# Designing a minibinder against a nucleoside phosphorylase domain-containing protein

The binder covers a patch of β-strands, neighbouring loops and the C-terminal end of its target, a nucleoside phosphorylase domain-containing protein. It is a 70-residue minibinder that meets this surface with two helices. All structures and binding effects here are computed estimates that experiments would have to confirm.

Target sequence: MILCAGRNETFDFAKPIGVGLIESAISLTKLILEEKPAFLFFVGTAGSYGNHQPFDLVYSHSAANIELCFLQNRCYTPLQNIVDVEKVHVSRGTIYPSPIVNSSNYITTDTTFANNMIEKNIELENMEFFSVVSVANHFHIPCSGLFVVTNYCDENAHLDFIHNHAQAKELITLHVEKNMKI

Starting binder: HKMTKAEREKEIEKLKKQMREAFPEMVDVMQEMFQDPDNAEEYEKILKRLRKRLRKLQKELNEVRKAEDQ

The predicted pose of the binder on its target:
């Protein structure tokens, strides 16, 4: 089952689960209970903390929920705030980079935050992937994410997202139709 | 001759296990091919087999689950 956030980020081949951590977790849980998918593949656009450029296509198998206060050592959490997809099969013996995608209910527009995330090896952000991986792991369903970058996480993030979004969606569409037509 | 409920549940779990094994391998091959375009033809052969296997597993899983809705 291929997933997307929905709203302005829809695809003919994907089921929308909602925008943000809360709605996506609720909607995905309901969808899993109703349709019992054997796998989950999340597709969407992402912001870059600096190491990826607009229109880069990136696979990810690791998600984070890191808040500013955590980076500043001003809070703690009893929760696991970085999660990897559950491994259910032996790897092919090749290790490729799996950038960590941070998710929150907010969009980062500050380069200081972005640079601090790079120092923690967290490279991209979106609003859903932490919920997607967390829910998939809860139900023991294999999961992966595919992202195309629209913007840097700086003062131009919103403008760049608006300008690049249609092309980023097209790149996602072309890649999925070429490789995942099942 | 139709499957019993117990037989359906066992077949569903068998198919789910096979999907849990095949899907990560397919994603790994897709990522390997994207990272190594000079060898794309070899990855394409592997990817074609994995897609065909996943289509078959999904079809079988859907068929066994349809019997459960009766």
């Amino acid at each position: 089952m291929i997933l997307c956030a929905g709203r302005n980020e829809t695809f003919d081949f994907a089921k929308p689960i909602g925008v943000g951590l809360i709605e996506s977790a609720i909607s995905l849980t309901k969808l899993i209970l109703e349709e019992k998918p054997a796998f989950l593949f999340f597709v969407g656009t992402a912001g870059s903390y600096g190491n990826h450029q607009p229109f880069d296509l990136v696979y990810s198998h690791s998600a984070a929920n890191i808040e500013l206060c955590f980076l500043q050592n001003r809070c703690y959490t009893p929760l696991q705030n970085i999660v990897d997809v559950e491994k259910v099969h032996v790897s092919r013996g090749t290790i490729y980079p799996s950038p960590i995608v941070n998710s929150s209910n907010y969009i980062t527009t500050d380069t200081t935050f972005a640079n601090n995330m790079i120092e923690k090896n967290i490279e991209l952000e979106n609003m859903e992937f932490f919920s997607v991986v967390s829910v998939a792991n809860h139900f023991h369903i294999p999961c992966s994410g595919l992202f195309v970058v629209t913007n840097y996480c700086d003062e131009n993030a919103h403008l760049d997202f608006i300008h690049n979004h249609a092309q980023a969606k097209e790149l996602i569409t072309l890649h999925v139709e070429k490789n995942m037509k099942i | 001759h139709k499957m019993t409920k117990a037989e359906r549940e066992k077949e569903i779990e068998k198919l789910k296990k096979q999907m849990r094994e095949a899907f990560p391998e397919m994603v790994d091959v897709m990522q390997e091919m994207f990272q190594d375009p000079d060898n794309a033809e070899e990855y394409e052969k592997i990817l074609k087999r994995l897609r065909k296997r996943l289509r078959k597993l999904q079809k079988e899983l859907n068929e066994v689950r349809k019997a459960e809705d009766q």

Each round mutates the running best and is compared with it. Mutations are always in the binder, and target residues are labelled as such.

## 1. P24V, Q31E and F34L

In helix 1, P24 rests on target P142, Q31 touches target Y59 and hydrogen-bonds to the target P97 backbone, and F34 lies against target L57. Relative to the starting design, predicted binding improves, and all three mutations are kept.

V24 only grazes the target, E31 hydrogen-bonds to target H61, and L34 reaches target L57 and Y59. Binder E44 also gains a salt bridge to target K178. Removing a helix proline may help, but no single mutation can be credited.

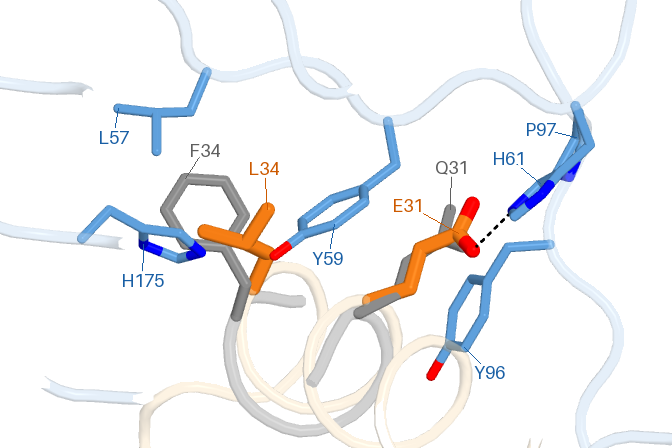
Q31E and F34L near target L57, Y59 and H61, with old side chains gray, new ones orange and target residues blue. Only one of the repeated predictions is pictured each time, with dashes for its possible hydrogen bonds; the text follows the consensus of the predictions, so the two can differ.

## 2. E21V and Q35N

E21 brushes target V88 and H89, while Q35, also in helix 1, has no stable contact. The pair boosts predicted affinity and is carried forward.

V21 settles against target V90, and N35 stays unengaged. The new hydrophobic contact is the likelier cause, though neither mutation is tested alone.

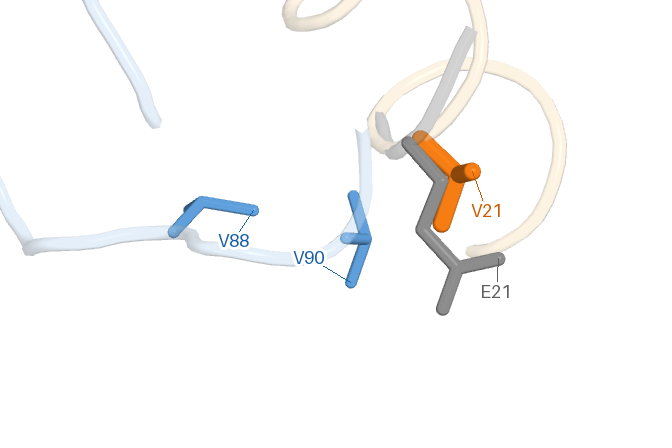
E21V beside target V88 and V90.

## 3. R55K

R55, in helix 2, leans on target I182. For predicted binding, R55K is inconsequential, so arginine stays.

Lysine keeps the contact, probably because both side chains offer a long aliphatic stem.

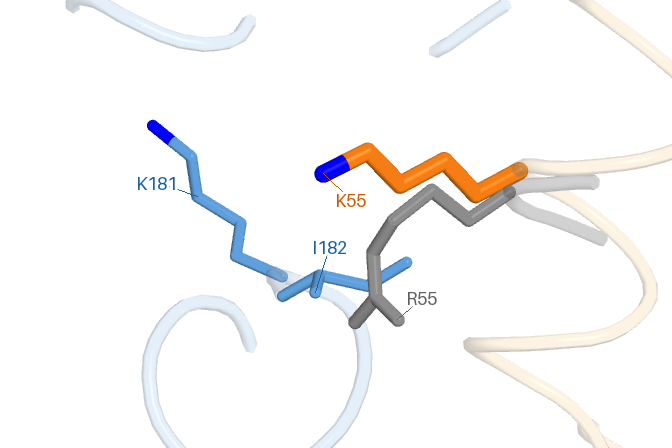
R55K beside target K181 and I182.

## 4. E44A

E44, in helix 2, forms the salt bridge with target K178. With alanine here, binding is expected to stay about level with the running best, which is retained.

The bridge disappears and nothing replaces it. This ion pair seems to add little, as is common when water competes for the charges.

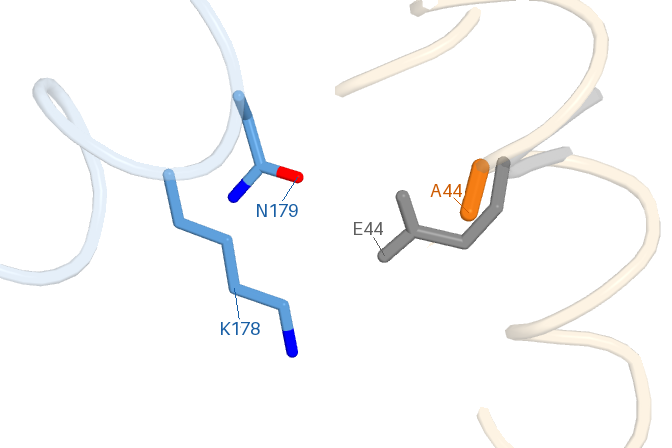
E44A near target K178 and N179.

## 5. D28E, L47F and R51E

D28 in helix 1 skims target R92. In helix 2, L47 touches target N179, and R51 contacts target N179 and M180, hydrogen-bonding to the former's backbone. The model suggests that the trio leaves affinity far lower than before, and it is discarded.

E28 meets target R92, F47 adds target M180, and E51 moves to target K181, bonding to its backbone. Binder M26 and L54 lose target M180 and I182, respectively. The bulky phenylalanine or the charge reversal may disturb packing at the target's C-terminus, but their effects cannot be separated.

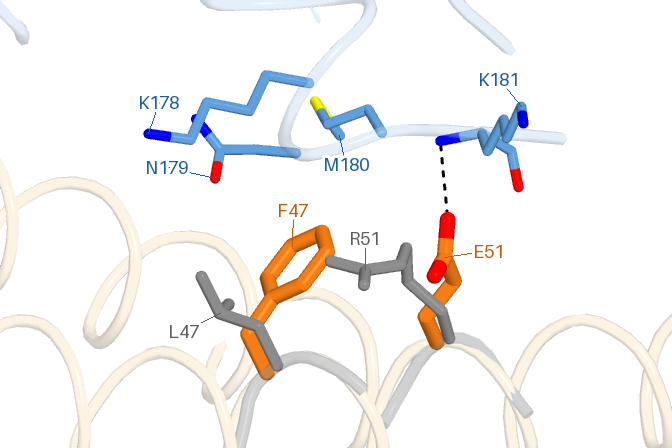
R51E and L47F beside target K178, N179, M180 and K181.

## 6. R20N

R20, in helix 1, lies against target P142. Modelled binding deteriorates with R20N, and the mutation is dropped.

Asparagine still touches target P142, but binder K16 loses target A38. The site may prefer a longer, positively charged side chain.

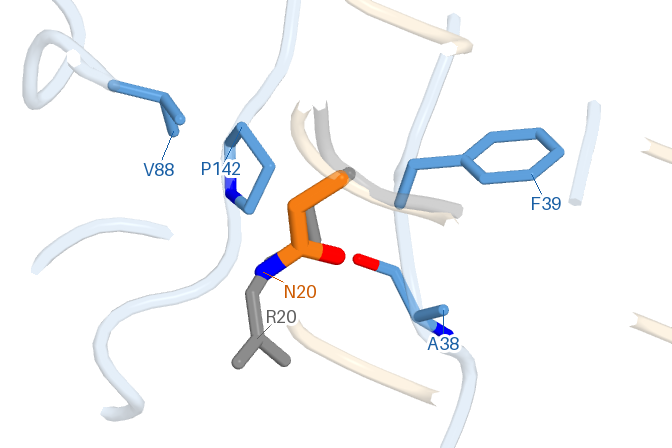
R20N near target A38, F39 and P142.

## 7. L34Y and L54A

L34 sits on target L57 and Y59, and L54 in helix 2 touches target I182. These mutations severely compromise predicted affinity, and neither is kept.

Y34 retains both neighbours and adds a hydrogen bond to the target L57 backbone, while A54 still reaches target I182. However, binder F23 loses target F41, and binder K16 and M19 lose target A38. Tyrosine's bulk, alanine's smaller surface or both may unsettle helix 1.

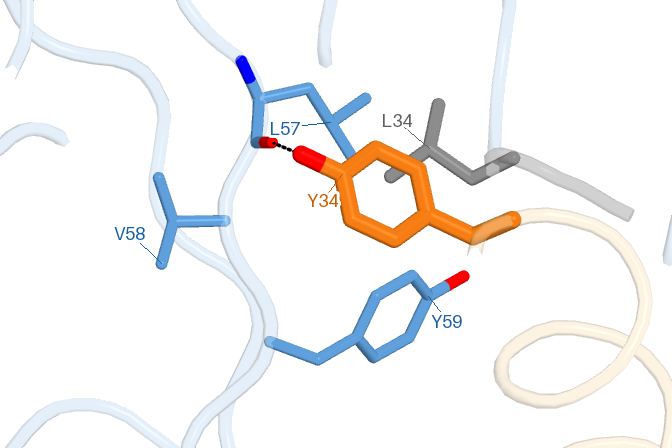
L34Y against target L57, V58 and Y59.

## 8. L34V

L34, with its contacts to target L57 and Y59, now changes alone. For predicted binding, L34V is harmful, so leucine remains.

Valine touches only target Y59. It is probably too short to span both residues, and its β-branching is less suited to a helix.

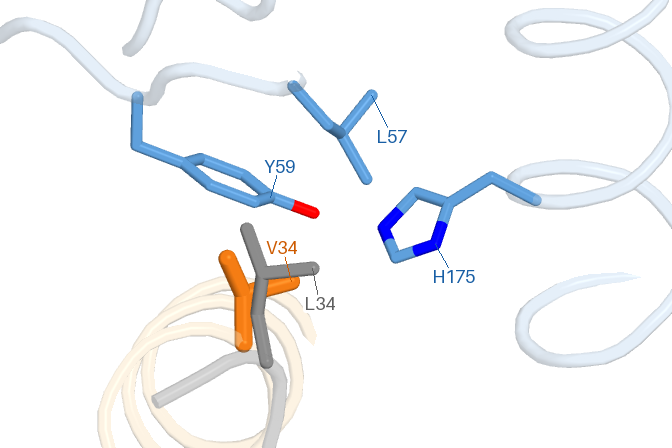
L34V near target L57, Y59 and H175.

## 9. F23H

F23, in helix 1, nestles against target F39 and F41. Once histidine takes its place, binding is expected to decrease sharply, and the variant is set aside.

H23 keeps only target F39, the binder shifts position, and binder V27 loses target Y59. A smaller, polar ring appears to be a poor substitute in this aromatic cluster.

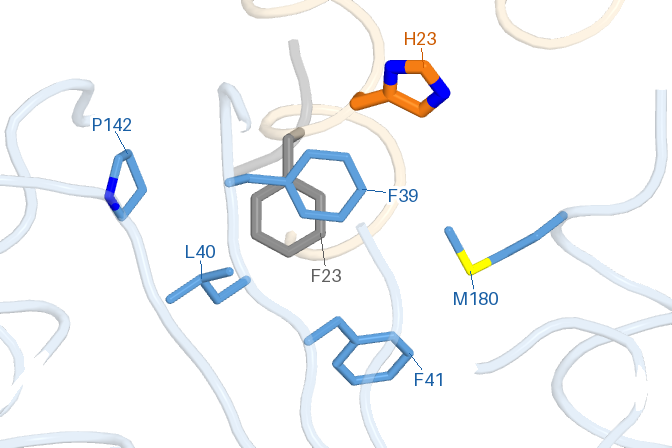
F23H among target F39, F41, P142 and M180.

## 10. R65E

R65, late in helix 2, hydrogen-bonds to the target K36 backbone. The model suggests that R65E leaves affinity lower than before, so it is not adopted.

Glutamate makes no lasting contact. It cannot donate a hydrogen bond to a backbone carbonyl, and nearby target E35 may repel it.

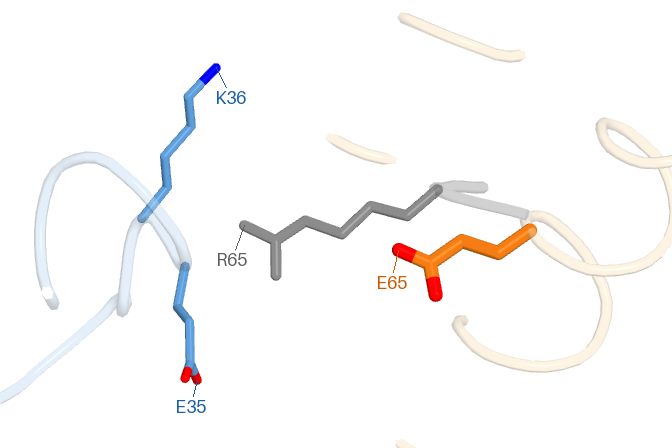
R65E near target E35 and K36.

## 11. E32D and R55K

E32 in helix 1 contacts target R92 and Y96, forming a salt bridge with the arginine, and R55 rests on target I182. Predicted binding persists essentially unchanged, as does the running best.

D32 preserves the bridge and the tyrosine contact, and K55 again touches target I182. Either acid seems able to reach its partner.

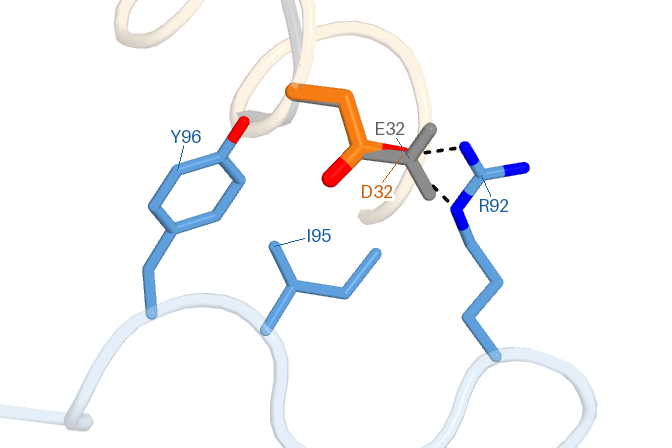
E32D beside target R92, I95 and Y96.

## 12. L34D, E44Y and R65I

L34 covers target L57 and Y59, E44 pairs with target K178, and R65 bonds to the target K36 backbone. The combination badly compromises predicted affinity and is abandoned.

D34 makes only glancing contacts, Y44 hydrogen-bonds to target K178, and I65 is disengaged. Given rounds 4, 8 and 10, the likely costs are a charge at the hydrophobic site and the lost backbone bond, though neither is isolated here.

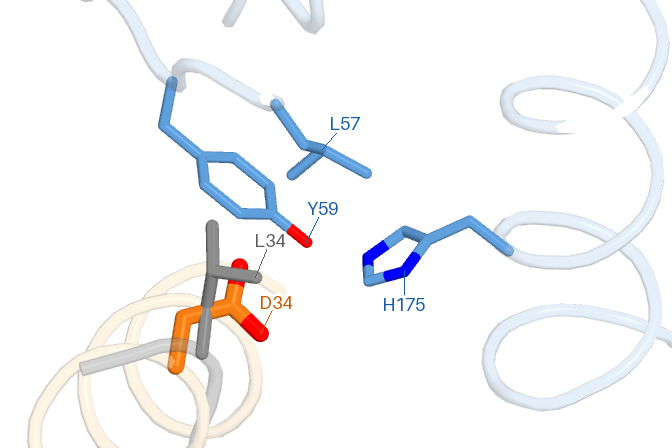
L34D near target L57, Y59 and H175.

## 13. R53K

R53, in helix 2, has no persistent target contact. R53K makes little difference to computed binding and is not retained.

Lysine is equally uninvolved, as one would expect of a conservative swap away from the interface.

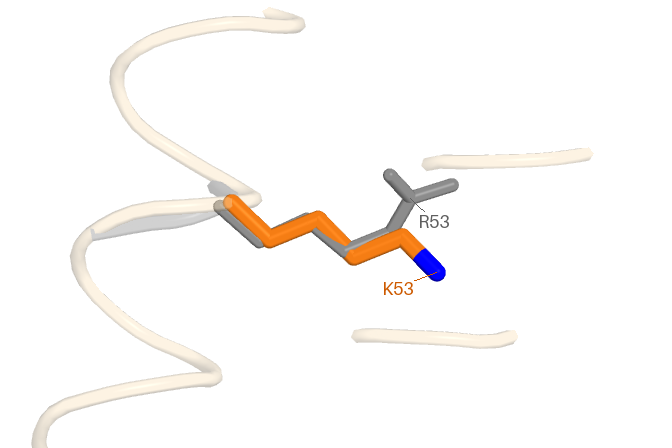
R53K, with no target residue close enough to draw.

## 14. D28M

D28 makes only a faint contact with target R92. With D28M, binding is expected to increase, and this variant becomes the running best.

Methionine lies along the target loop, touching V90, R92, G93, T94 and I95. Its flexible, nonpolar chain probably buries surface that the short aspartate leaves uncovered.

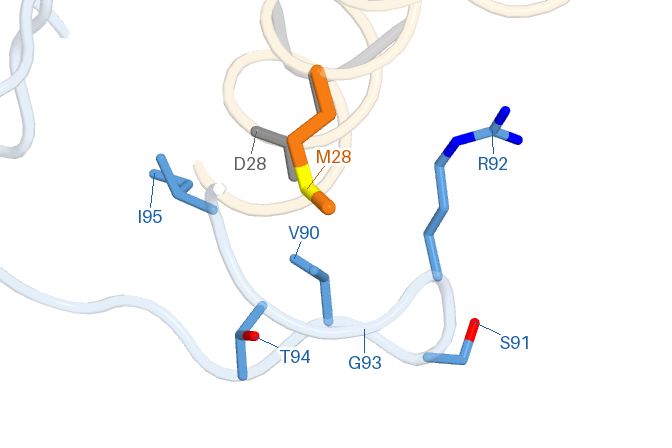
D28M along the target loop from V90 to I95.

## 15. R51S

R51 contacts target N179 and M180 and bonds to the target N179 backbone. The model suggests that R51S leaves affinity higher than before, and the mutation is kept.

S51 and binder R55 both hydrogen-bond to the target K181 backbone, and binder M26 gains target I182. A small residue may let the target's tail sit closer. E51 also bonds to that backbone in round 5, so this bond alone does not guarantee a gain.

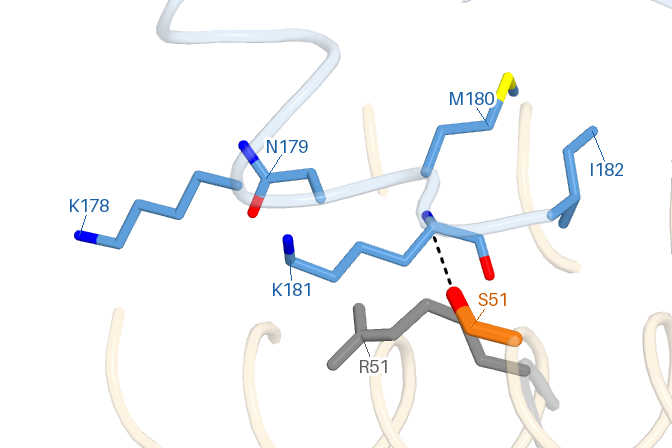
R51S beside the target's C-terminal residues, K178 to I182.

## 16. R20Y and E31L

R20 now touches target A38 and P142 and bonds to the former's backbone. E31 touches target Y59 and bonds to target H61. Predicted binding deteriorates with this pair, so both are dropped.

Y20 gains broad contacts, including hydrogen bonds to target S144 and the target C143 backbone. L31 trades its partners for target Y96, and binder V21 loses target V90. The lost interactions may outweigh the new ones, but neither mutation can be singled out.

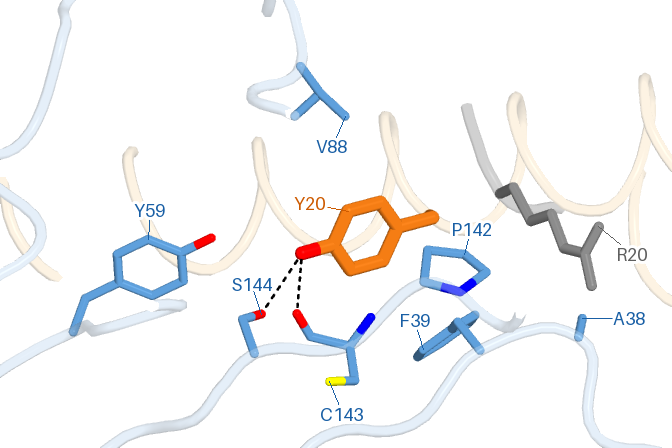
R20Y among target F39, V88, P142, C143 and S144.

## 17. R20K

R20, lying on target A38 and P142, is now replaced alone. The R20K mutation spares predicted affinity, and the running best stands.

Lysine keeps target P142 and bonds to the backbone of target H140 instead of A38. Binder K16 loses target A38, as in round 6, so that loss alone is unlikely to explain asparagine's result. Length and positive charge fit the results better.

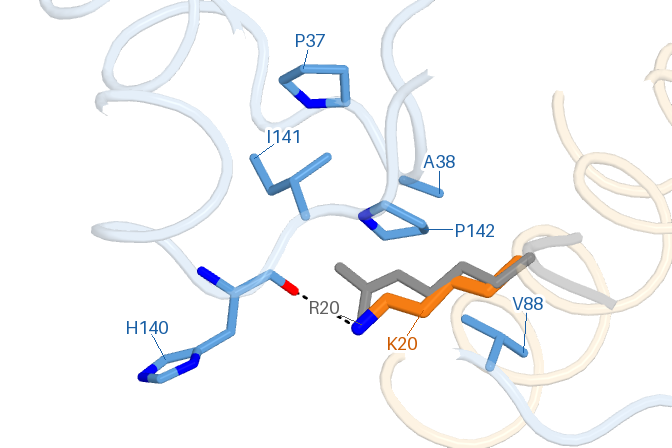
R20K near target A38, H140 and P142.

## The final design

The best design comes from round 15 and carries E21V, P24V, D28M, Q31E, F34L, Q35N and R51S. It is predicted to bind far better than the starting design, with a confidently modelled interface.

Final binder: HKMTKAEREKEIEKLKKQMRVAFVEMVMVMEEMLNDPDNAEEYEKILKRLSKRLRKLQKELNEVRKAEDQ

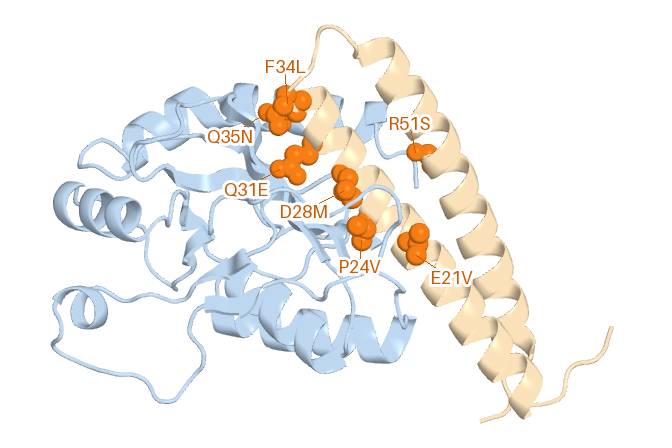
The final complex, with the target pale blue, the binder pale orange and side chains that differ from the start as orange spheres.

## What this target wants

The predictions favor a largely hydrophobic face on helix 1: phenylalanine at 23 against target F39 and F41, leucine at 34 across target L57 and Y59, and methionine at 28 along the target V90–I95 loop. Valines at 21 and 24 meet the same loop, although their individual contributions are unknown. Binder V27 and M30 complete this face but are untested.

Around it, the predictions favor a long basic residue at 20, a small serine at 51 and arginine at 65, all hydrogen-bonding to the target backbone. Conservative swaps at 32, 53 and 55 appear tolerated, and the salt bridge at 44 looks dispensable.

They argue against histidine at 23, valine at 34, asparagine at 20 and glutamate at 65. Tyrosine or aspartate at 34 is also suspect, though seen only in combinations. New hydrogen bonds are no assurance of better predicted binding when existing packing is lost.